A binder for this site has to cover hydrophobic and aromatic side chains on the target's β-strands while accommodating the lysines and glutamates around them and satisfying any backbone groups it buries. The target is a T9SS type A sorting domain-containing protein from Reichenbachiella sp., possibly just one domain of it. All structures and binding effects described here are computed, and none has been measured.

Target sequence: QTLHLKPEASMMGAIQVYIFKESGKIVETTTLHKTYLTQVFEIDVQNLNRGLYFVKMINDNTTATFKISKE

Starting minibinder, 91 residues: QIKIVEVDINEKDGEKVKLDEKQIENYSDSANGLIFKSVMIYDDNKELGKDYLRKAYALVKARYEKEGDKDEDIKDQLSSLNTLYKNFILA

Here is the predicted structure of the unmutated complex.
Amino acid sequence: QTLHLKPEASMMGAIQVYIFKESGKIVETTTLHKTYLTQVFEIDVQNLNRGLYFVKMINDNTTATFKISKE
Amino acid sequence: QIKIVEVDINEKDGEKVKLDEKQIENYSDSANGLIFKSVMIYDDNKELGKDYLRKAYALVKARYEKEGDKDEDIKDQLSSLNTLYKNFILA
Repeated sequence: QTLHLKPEASMMGAIQVYIFKESGKIVETTTLHKTYLTQVFEIDVQNLNRGLYFVKMINDNTTATFKISKE
Repeated sequence: QIKIVEVDINEKDGEKVKLDEKQIENYSDSANGLIFKSVMIYDDNKELGKDYLRKAYALVKARYEKEGDKDEDIKDQLSSLNTLYKNFILA
């Protein structure tokens, strides 16, 4: 199973990604490098248990946070 | 305003969320909890985010000084904190 991240067009360059359990524990940290506007990244999440997670993406002064559900 | 990009896991779309200060206070004050709170609130309240991060750093540093670098969880927490400190405090 794979998490697909398509950072907004304005998020170019290095993007810090944090995945948290709903409880707040960090389960994944990585850096993505976006080099073109429509780029999509894949993160392997096979090892994550079922449940709710927060995904935070940070690029310079821009951030986005998502709540996701793994079945 | 931050625009969403596609987020998909197990065929469910991600929901864009924003946690406010009241919601954040319900999370743990463990090192991991403080890191989470820092990251989630920084955009809305930079000083509160920095405060959470400094507290998390102090906890992890104190634990590292007691247990050394043999604990892989502490090493991972410290690495994450160094990155966040650079991004939030030193930037």

The starting binder lays its N-terminal stretch across target Phe66, while its second helix covers target Phe20 and Phe54. Each mutant is made from the current lead and compared with it.

## Mutant 1: positions 2, 5 and 32

Binder isoleucine 2 goes to leucine, valine 5 to serine and asparagine 32 to aspartate. Ile2 touches target Ala64, Val5 in the same loop has no stable partner, and Asn32 in helix 2 rests against target Lys25.

Predicted binding is much stronger, and this becomes the current lead. Binder Asp32 forms a salt bridge with target Lys25, Ser5 grazes target Lys6 and Phe66, and Leu2 makes no lasting contact. The charge pair plausibly helps, but with three replacements and a shifted pose, none can take the credit alone.

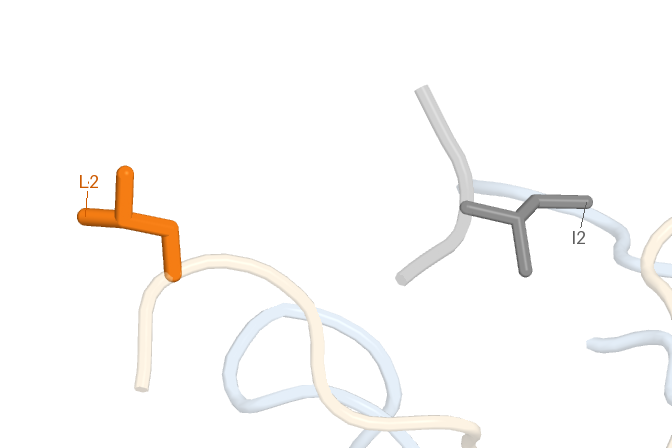
Isoleucine 2 to leucine, with the old binder laid onto the new pose, the old side chain gray and the new one orange; target residues, blue in close-ups, are too distant to appear. The close-ups each come from a single predicted structure, whose polar contacts are dashed; the text counts only contacts that most of the models share.

## Mutant 2: position 87

In binder helix 4, asparagine 87 changes to arginine. The asparagine lies against target Gln16 and hydrogen-bonds to target Tyr18.

The mutant ranks worse and is dropped. Arginine reaches target Ile58, the Asn59 backbone and Asp60, forming a salt bridge with the last, while binder Ser80 leaves target Ile26. The new contacts apparently do not repay those lost.

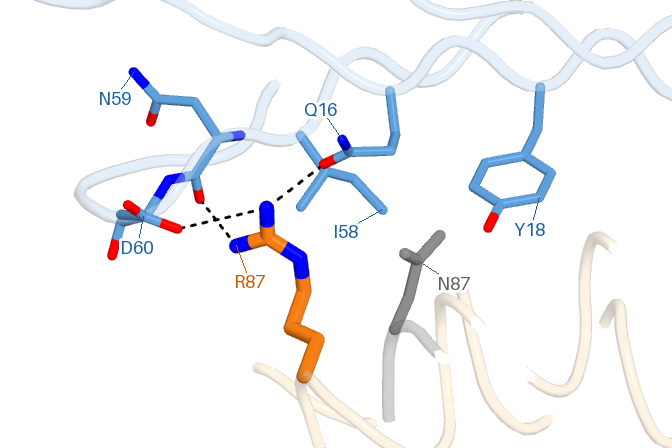
Asparagine 87 to arginine, with target Gln16, Tyr18, Ile58, Asn59 and Asp60.

## Mutant 3: position 3

The replacement is lysine 3 to aspartate, at a binder loop position with no persistent target contact.

This is a better predicted binder and takes the lead. Asp3 only brushes target Glu8, a like charge, so its own contact does not explain the gain. The benefit may come through its neighbours: binder Leu2 now pairs backbones with target Ala9, and binder Ser5 hydrogen-bonds to the backbone and side chain of target Glu8.

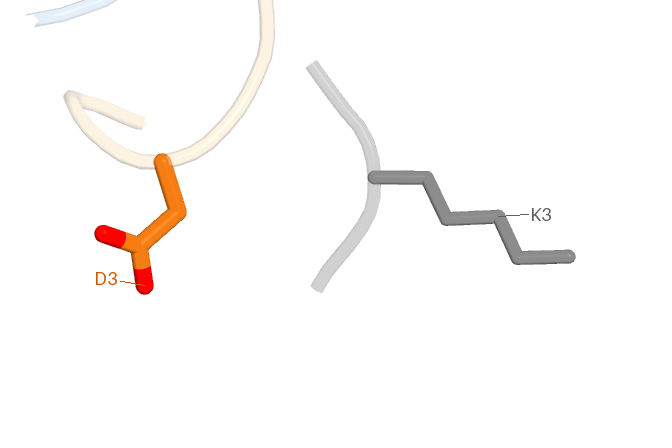
Lysine 3 to aspartate, with the old binder laid onto the new pose and no target residue near enough to draw.

## Mutant 4: positions 1, 4 and 8

Binder glutamine 1 goes to asparagine, isoleucine 4 to aspartate and aspartate 8 to methionine. In the loop, Gln1 has no regular partner and Ile4 grazes target Lys6 and Glu8. Asp8, in the binder's strand, holds target His4 through backbone and side chain and forms a salt bridge with target Lys6.

The combination is expected to hurt, so the lead stands. Met8 keeps only the backbone pairing, and Asn1 and Asp4 scarcely meet the target. Binder Val7 and Asn10 lose target Leu5 and Thr2, respectively, suggesting a loosened strand.

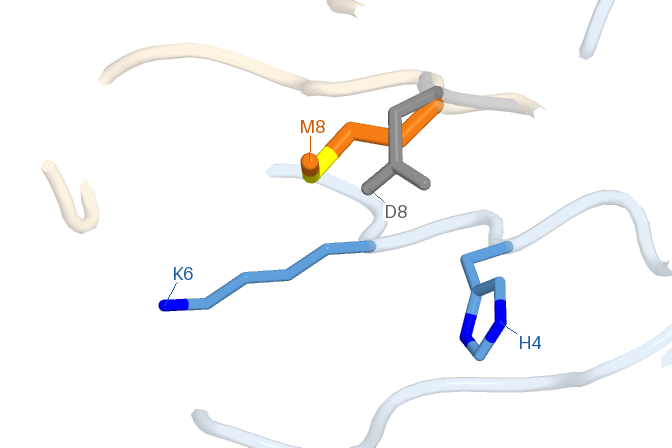
Aspartate 8 to methionine, with target His4 and Lys6.

## Mutant 5: position 87

Binder asparagine 87 to arginine is now tried alongside Asp3. Here the asparagine hydrogen-bonds to target Gln16 and Tyr18.

Predicted binding is weaker, and the asparagine stays. Arginine trades those bonds for contact with target Ile58. The compact amide probably fits this polar spot better than a long, flexible cation.

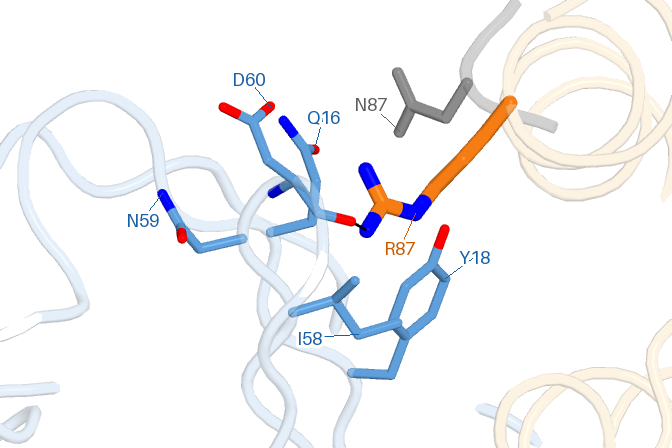
Asparagine 87 to arginine, shown with target Gln16, Tyr18 and Ile58 through Asp60.

## Mutant 6: position 32

Changing binder aspartate 32 to glutamate adds a methylene to the side chain that pairs with target Lys25.

The replacement is predicted to be harmful and is not kept. Glu32 touches target Gly24 and Lys25 without the salt bridge, and binder Tyr27 loses the target loop from Glu22 to Gly24. Since charge is unchanged, reach and geometry seem to matter here.

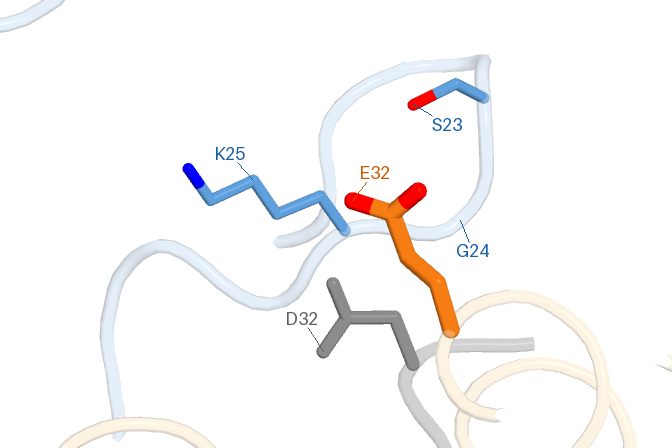
Aspartate 32 to glutamate, with target Ser23, Gly24 and Lys25.

## Mutant 7: positions 8, 15 and 39

Binder aspartate 8 goes to serine, glutamate 15 to asparagine and valine 39 to threonine. Asp8 engages target His4 and Lys6, and loop residue Glu15 pairs backbones with target Lys67. Val39, in helix 2, sits against target Tyr18 and Phe20, its backbone bonded to target Lys56.

This mutant ranks far worse and is discarded. Ser8 and Asn15 retain only backbone pairing, and Thr39 keeps only target Phe20. A hydroxyl beside aromatic rings may be costly, as may the lost strand contacts, but the effects cannot be separated.

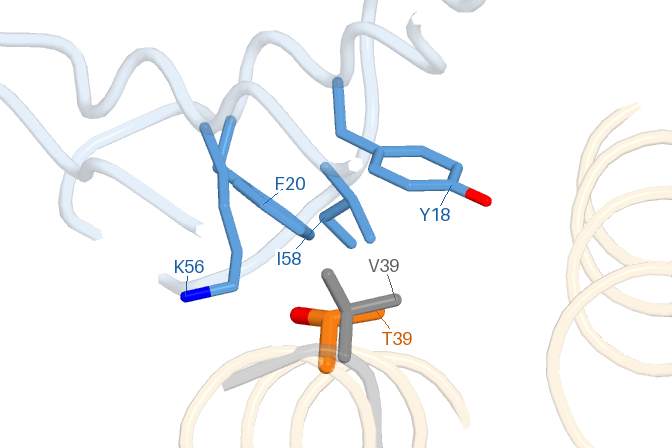
Valine 39 to threonine, with target Tyr18, Phe20, Lys56 and Ile58.

## Mutant 8: position 19

Binder leucine 19, a loop residue resting on target Phe54, changes to glycine.

The result is a much poorer predicted binder, leaving the lead unchanged. Gly19 has no stable contact, and binder Tyr27 comes off target Glu22 to Gly24, although helix 2 gains some contacts. Glycine probably both uncovers the aromatic ring and makes the binder's loop more flexible.

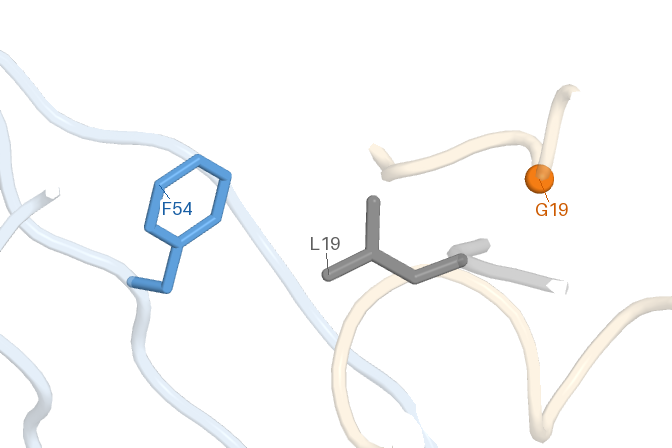
Leucine 19 to glycine, with target Phe54.

## Mutant 9: positions 5, 43 and 87

Binder serine 5 goes to valine, aspartate 43 to methionine and asparagine 87 to arginine. Ser5 hydrogen-bonds to target Glu8, and Asn87 to target Gln16 and Tyr18. Asp43, in helix 2, has a salt bridge to target Lys56 and a hydrogen bond to target Thr63.

Together they weaken predicted binding and are set aside. Those polar bonds disappear: Val5 touches target Lys6, Met43 lies along target Ile58 and Asn61 to Thr63, and Arg87 meets target Gln16. Arg87 already ranks worse alone, so the other replacements are hard to judge.

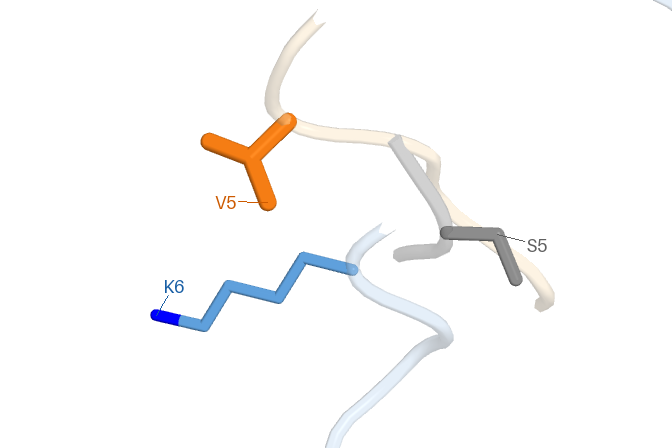
Serine 5 to valine, with target Lys6 and the old binder laid onto the new pose.

## Mutant 10: positions 15, 35 and 80

The binder replacements are glutamate 15 to phenylalanine, isoleucine 35 to glutamate and serine 80 to arginine. Glu15 pairs backbones with target Lys67, Ile35 in helix 2 skims target Phe20 and Ile26, and Ser80 in helix 4 touches target Ile26.

The set is expected to hurt greatly and is not carried forward. Phe15 adds packing against target Lys67, and Glu35 and Arg80 both reach target Tyr18. However, binder Asp32 loses its salt bridge and binder Val7 loses target Leu3. Placing charges beside a largely hydrophobic patch may cost more than the added contacts return.

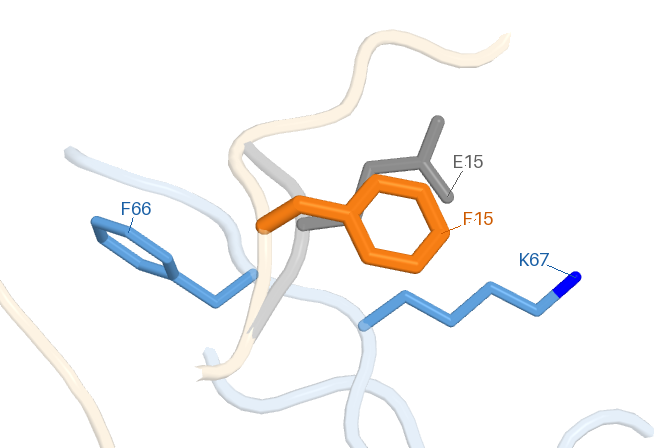
Glutamate 15 to phenylalanine, with target Phe66 and Lys67.

## Mutant 11: positions 3, 6 and 43

Binder aspartate 3 goes to asparagine, glutamate 6 to proline and aspartate 43 to glutamate. Asp3 grazes target Glu8, strand residue Glu6 pairs backbones with target Lys6, and Asp43 bonds to target Lys56 and Thr63.

Predicted binding is far weaker, and the lead holds. The pose shifts, Asn3 meets target Glu71, Pro6 is disengaged, and Glu43 merely rests on target Thr63. Proline lacks the amide hydrogen used in strand pairing, making it a likely culprit, though it is not tested alone.

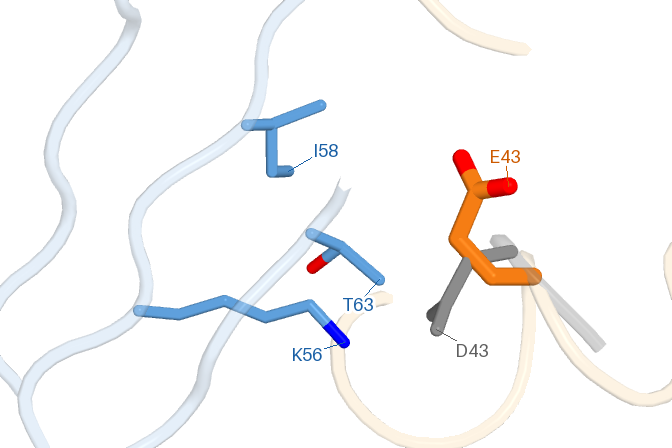
Aspartate 43 to glutamate, with target Lys56, Ile58 and Thr63.

## Mutant 12: positions 8, 43 and 80

Binder aspartate 8 goes to methionine, aspartate 43 to histidine and serine 80 to valine. The aspartates form salt bridges with target Lys6 and Lys56, respectively, and Ser80 touches target Ile26.

The mutant ranks better and becomes the current lead, despite losing both bridges. His43 fits against target Ile58, Asn61 and Thr63 and hydrogen-bonds to the backbone of target Asp60. Val80 offers target Ile26 a nonpolar partner, while Met8 keeps its backbone pairing. The histidine's fit or the valine's hydrophobicity could explain the gain, but neither is isolated.

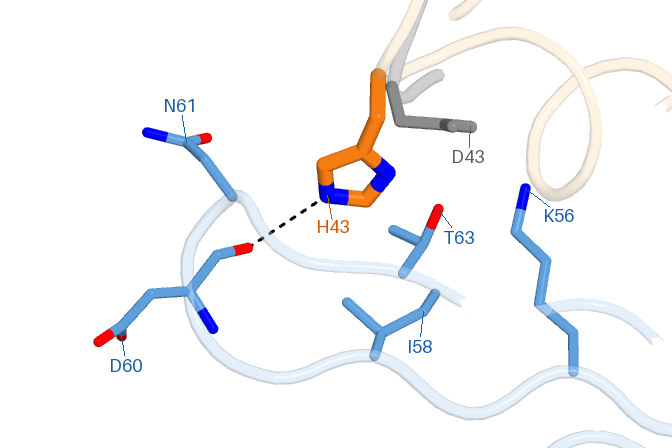
Aspartate 43 to histidine, with target Lys56, Ile58, Asp60, Asn61 and Thr63.

## Mutant 13: positions 4, 74 and 87

Binder isoleucine 4 goes to aspartate, isoleucine 74 to valine and asparagine 87 to arginine. Ile4 brushes target Lys6 and Glu8, Ile74 in helix 4 has no lasting target contact, and Asn87 now only grazes target Gln16 and Tyr18.

This is a poorer predicted binder and is dropped. Arg87 gains a hydrogen bond to target Gln16, and contacts at the other positions are unchanged, so the interface offers no clear explanation.

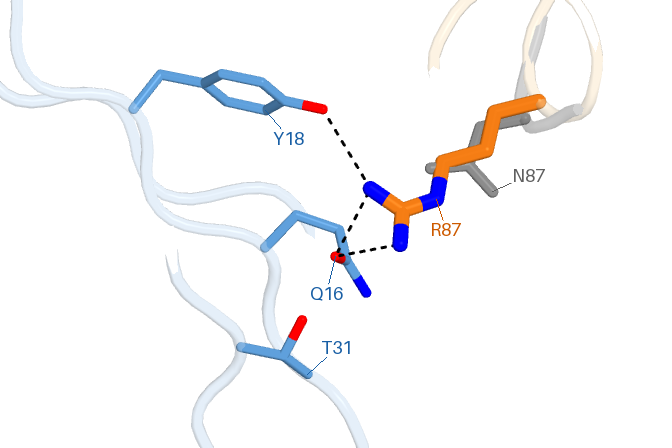
Asparagine 87 to arginine, with target Gln16, Tyr18 and Thr31.

## Mutant 14: positions 3, 8 and 27

Binder aspartate 3 goes to glutamate, methionine 8 to phenylalanine and tyrosine 27 to lysine. Asp3 skims target Glu8, and Met8 pairs with target His4. Loop residue Tyr27 bonds to the backbone of target Glu22 and covers target Ser23 and Gly24.

The combination is predicted to be harmful and is not adopted. Glu3 remains peripheral and Phe8 adds packing against target His4, but binder Ile9 loses target Ile68. Lys27 keeps the hydrogen bond without covering the loop, suggesting that a flat ring suits that surface better.

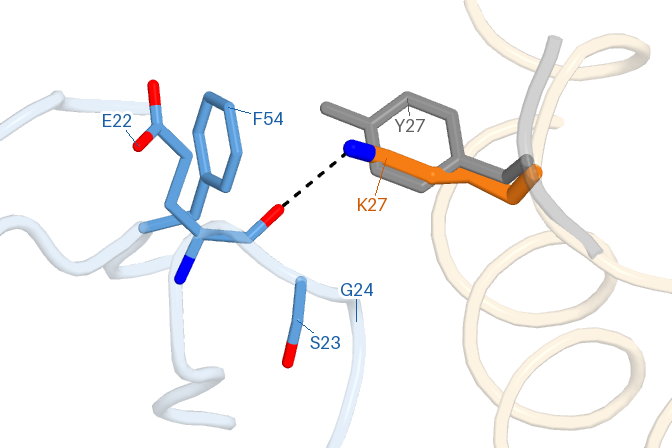
Tyrosine 27 to lysine, with target Glu22, Ser23, Gly24 and Phe54.

## Mutant 15: positions 4, 18 and 87

Binder isoleucine 4 goes to aspartate, lysine 18 to threonine and asparagine 87 to arginine. Ile4 lightly touches target Lys6 and Glu8, as Asn87 does target Gln16 and Tyr18. Loop residue Lys18 has no stable target partner.

The mutant ranks worse, so the lead remains. Arg87 hydrogen-bonds to target Tyr18, but Asp4 sits near target Glu8 and binder Leu2 loses its pairing with target Ala9. Repulsion between the acids may contribute.

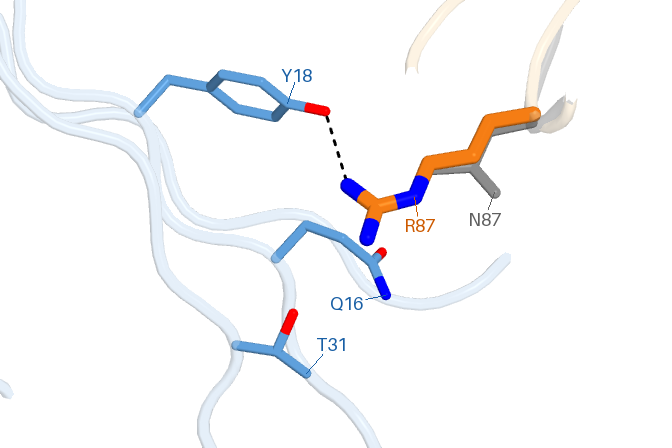
Asparagine 87 to arginine, shown with target Gln16, Tyr18 and Thr31.

## Mutant 16: positions 7, 15 and 19

Binder valine 7 goes to isoleucine, glutamate 15 to serine and leucine 19 to serine. Strand residue Val7 nestles among target Leu3, Leu5 and Phe66, Glu15 pairs with target Lys67, and Leu19 covers target Phe54.

Predicted binding is much weaker, and none of these is kept. Ile7 adds target Val55 and Ser15 preserves the backbone bond, but Ser19 leaves target Phe54 and binder Val17 loses target Phe66. Removing the leucine is a probable cause, given the glycine result.

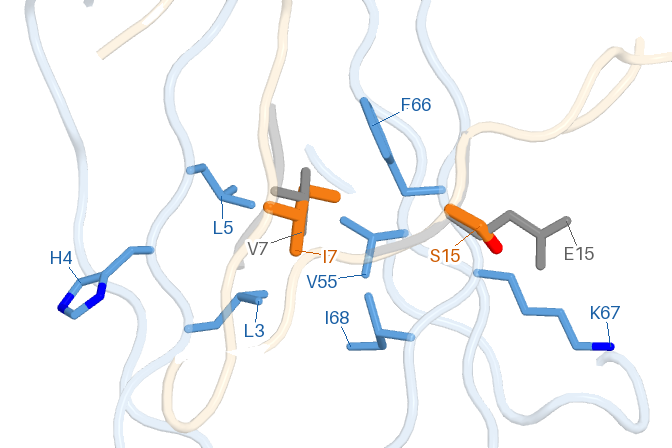
Valine 7 to isoleucine and glutamate 15 to serine, with target Leu3 to Leu5, Val55 and Phe66 to Ile68.

## The final design and the target's preferences

Mutant 12 is the best overall, ranking far better than the start, with a confidently predicted interface. It carries Leu2, Asp3, Ser5, Met8, Asp32, His43 and Val80.

Final sequence: QLDISEVMINEKDGEKVKLDEKQIENYSDSADGLIFKSVMIYHDNKELGKDYLRKAYALVKARYEKEGDKDEDIKDQLSVLNTLYKNFILA

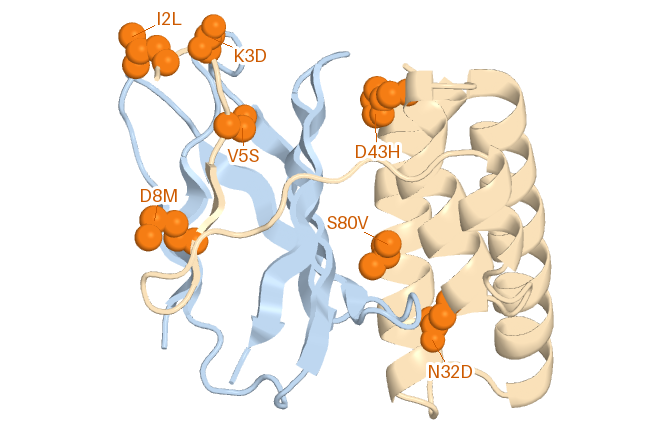
The whole final complex, with the target pale blue, the binder pale orange and side chains that differ from the start as orange spheres.

The predictions favor hydrophobic cover for target Tyr18, Phe20, Phe54 and Phe66, supplied by binder Val7, Val17, Leu19, Phe36, Val39, Met40 and Leu84. Of these, only Leu19 is tested alone. They also favor intact backbone pairing at binder positions 2, 6, 8, 15 and 17.

Around that core, the clearest preferences in the binder are a short acid at 32 facing target Lys25, aspartate over lysine at 3, and asparagine over arginine at 87. Combined replacements give more tentative support to serine at 5, an aromatic ring at 27, histidine at 43 and valine at 80.

The predictions argue against trimming binder Leu19 or lengthening Asp32 and, less certainly, against proline in the strand, aspartate at 4, threonine at 39 and charges at 35 and 80. An added salt bridge does not guarantee stronger predicted binding, so each is best weighed against the packing and hydrogen bonds it displaces.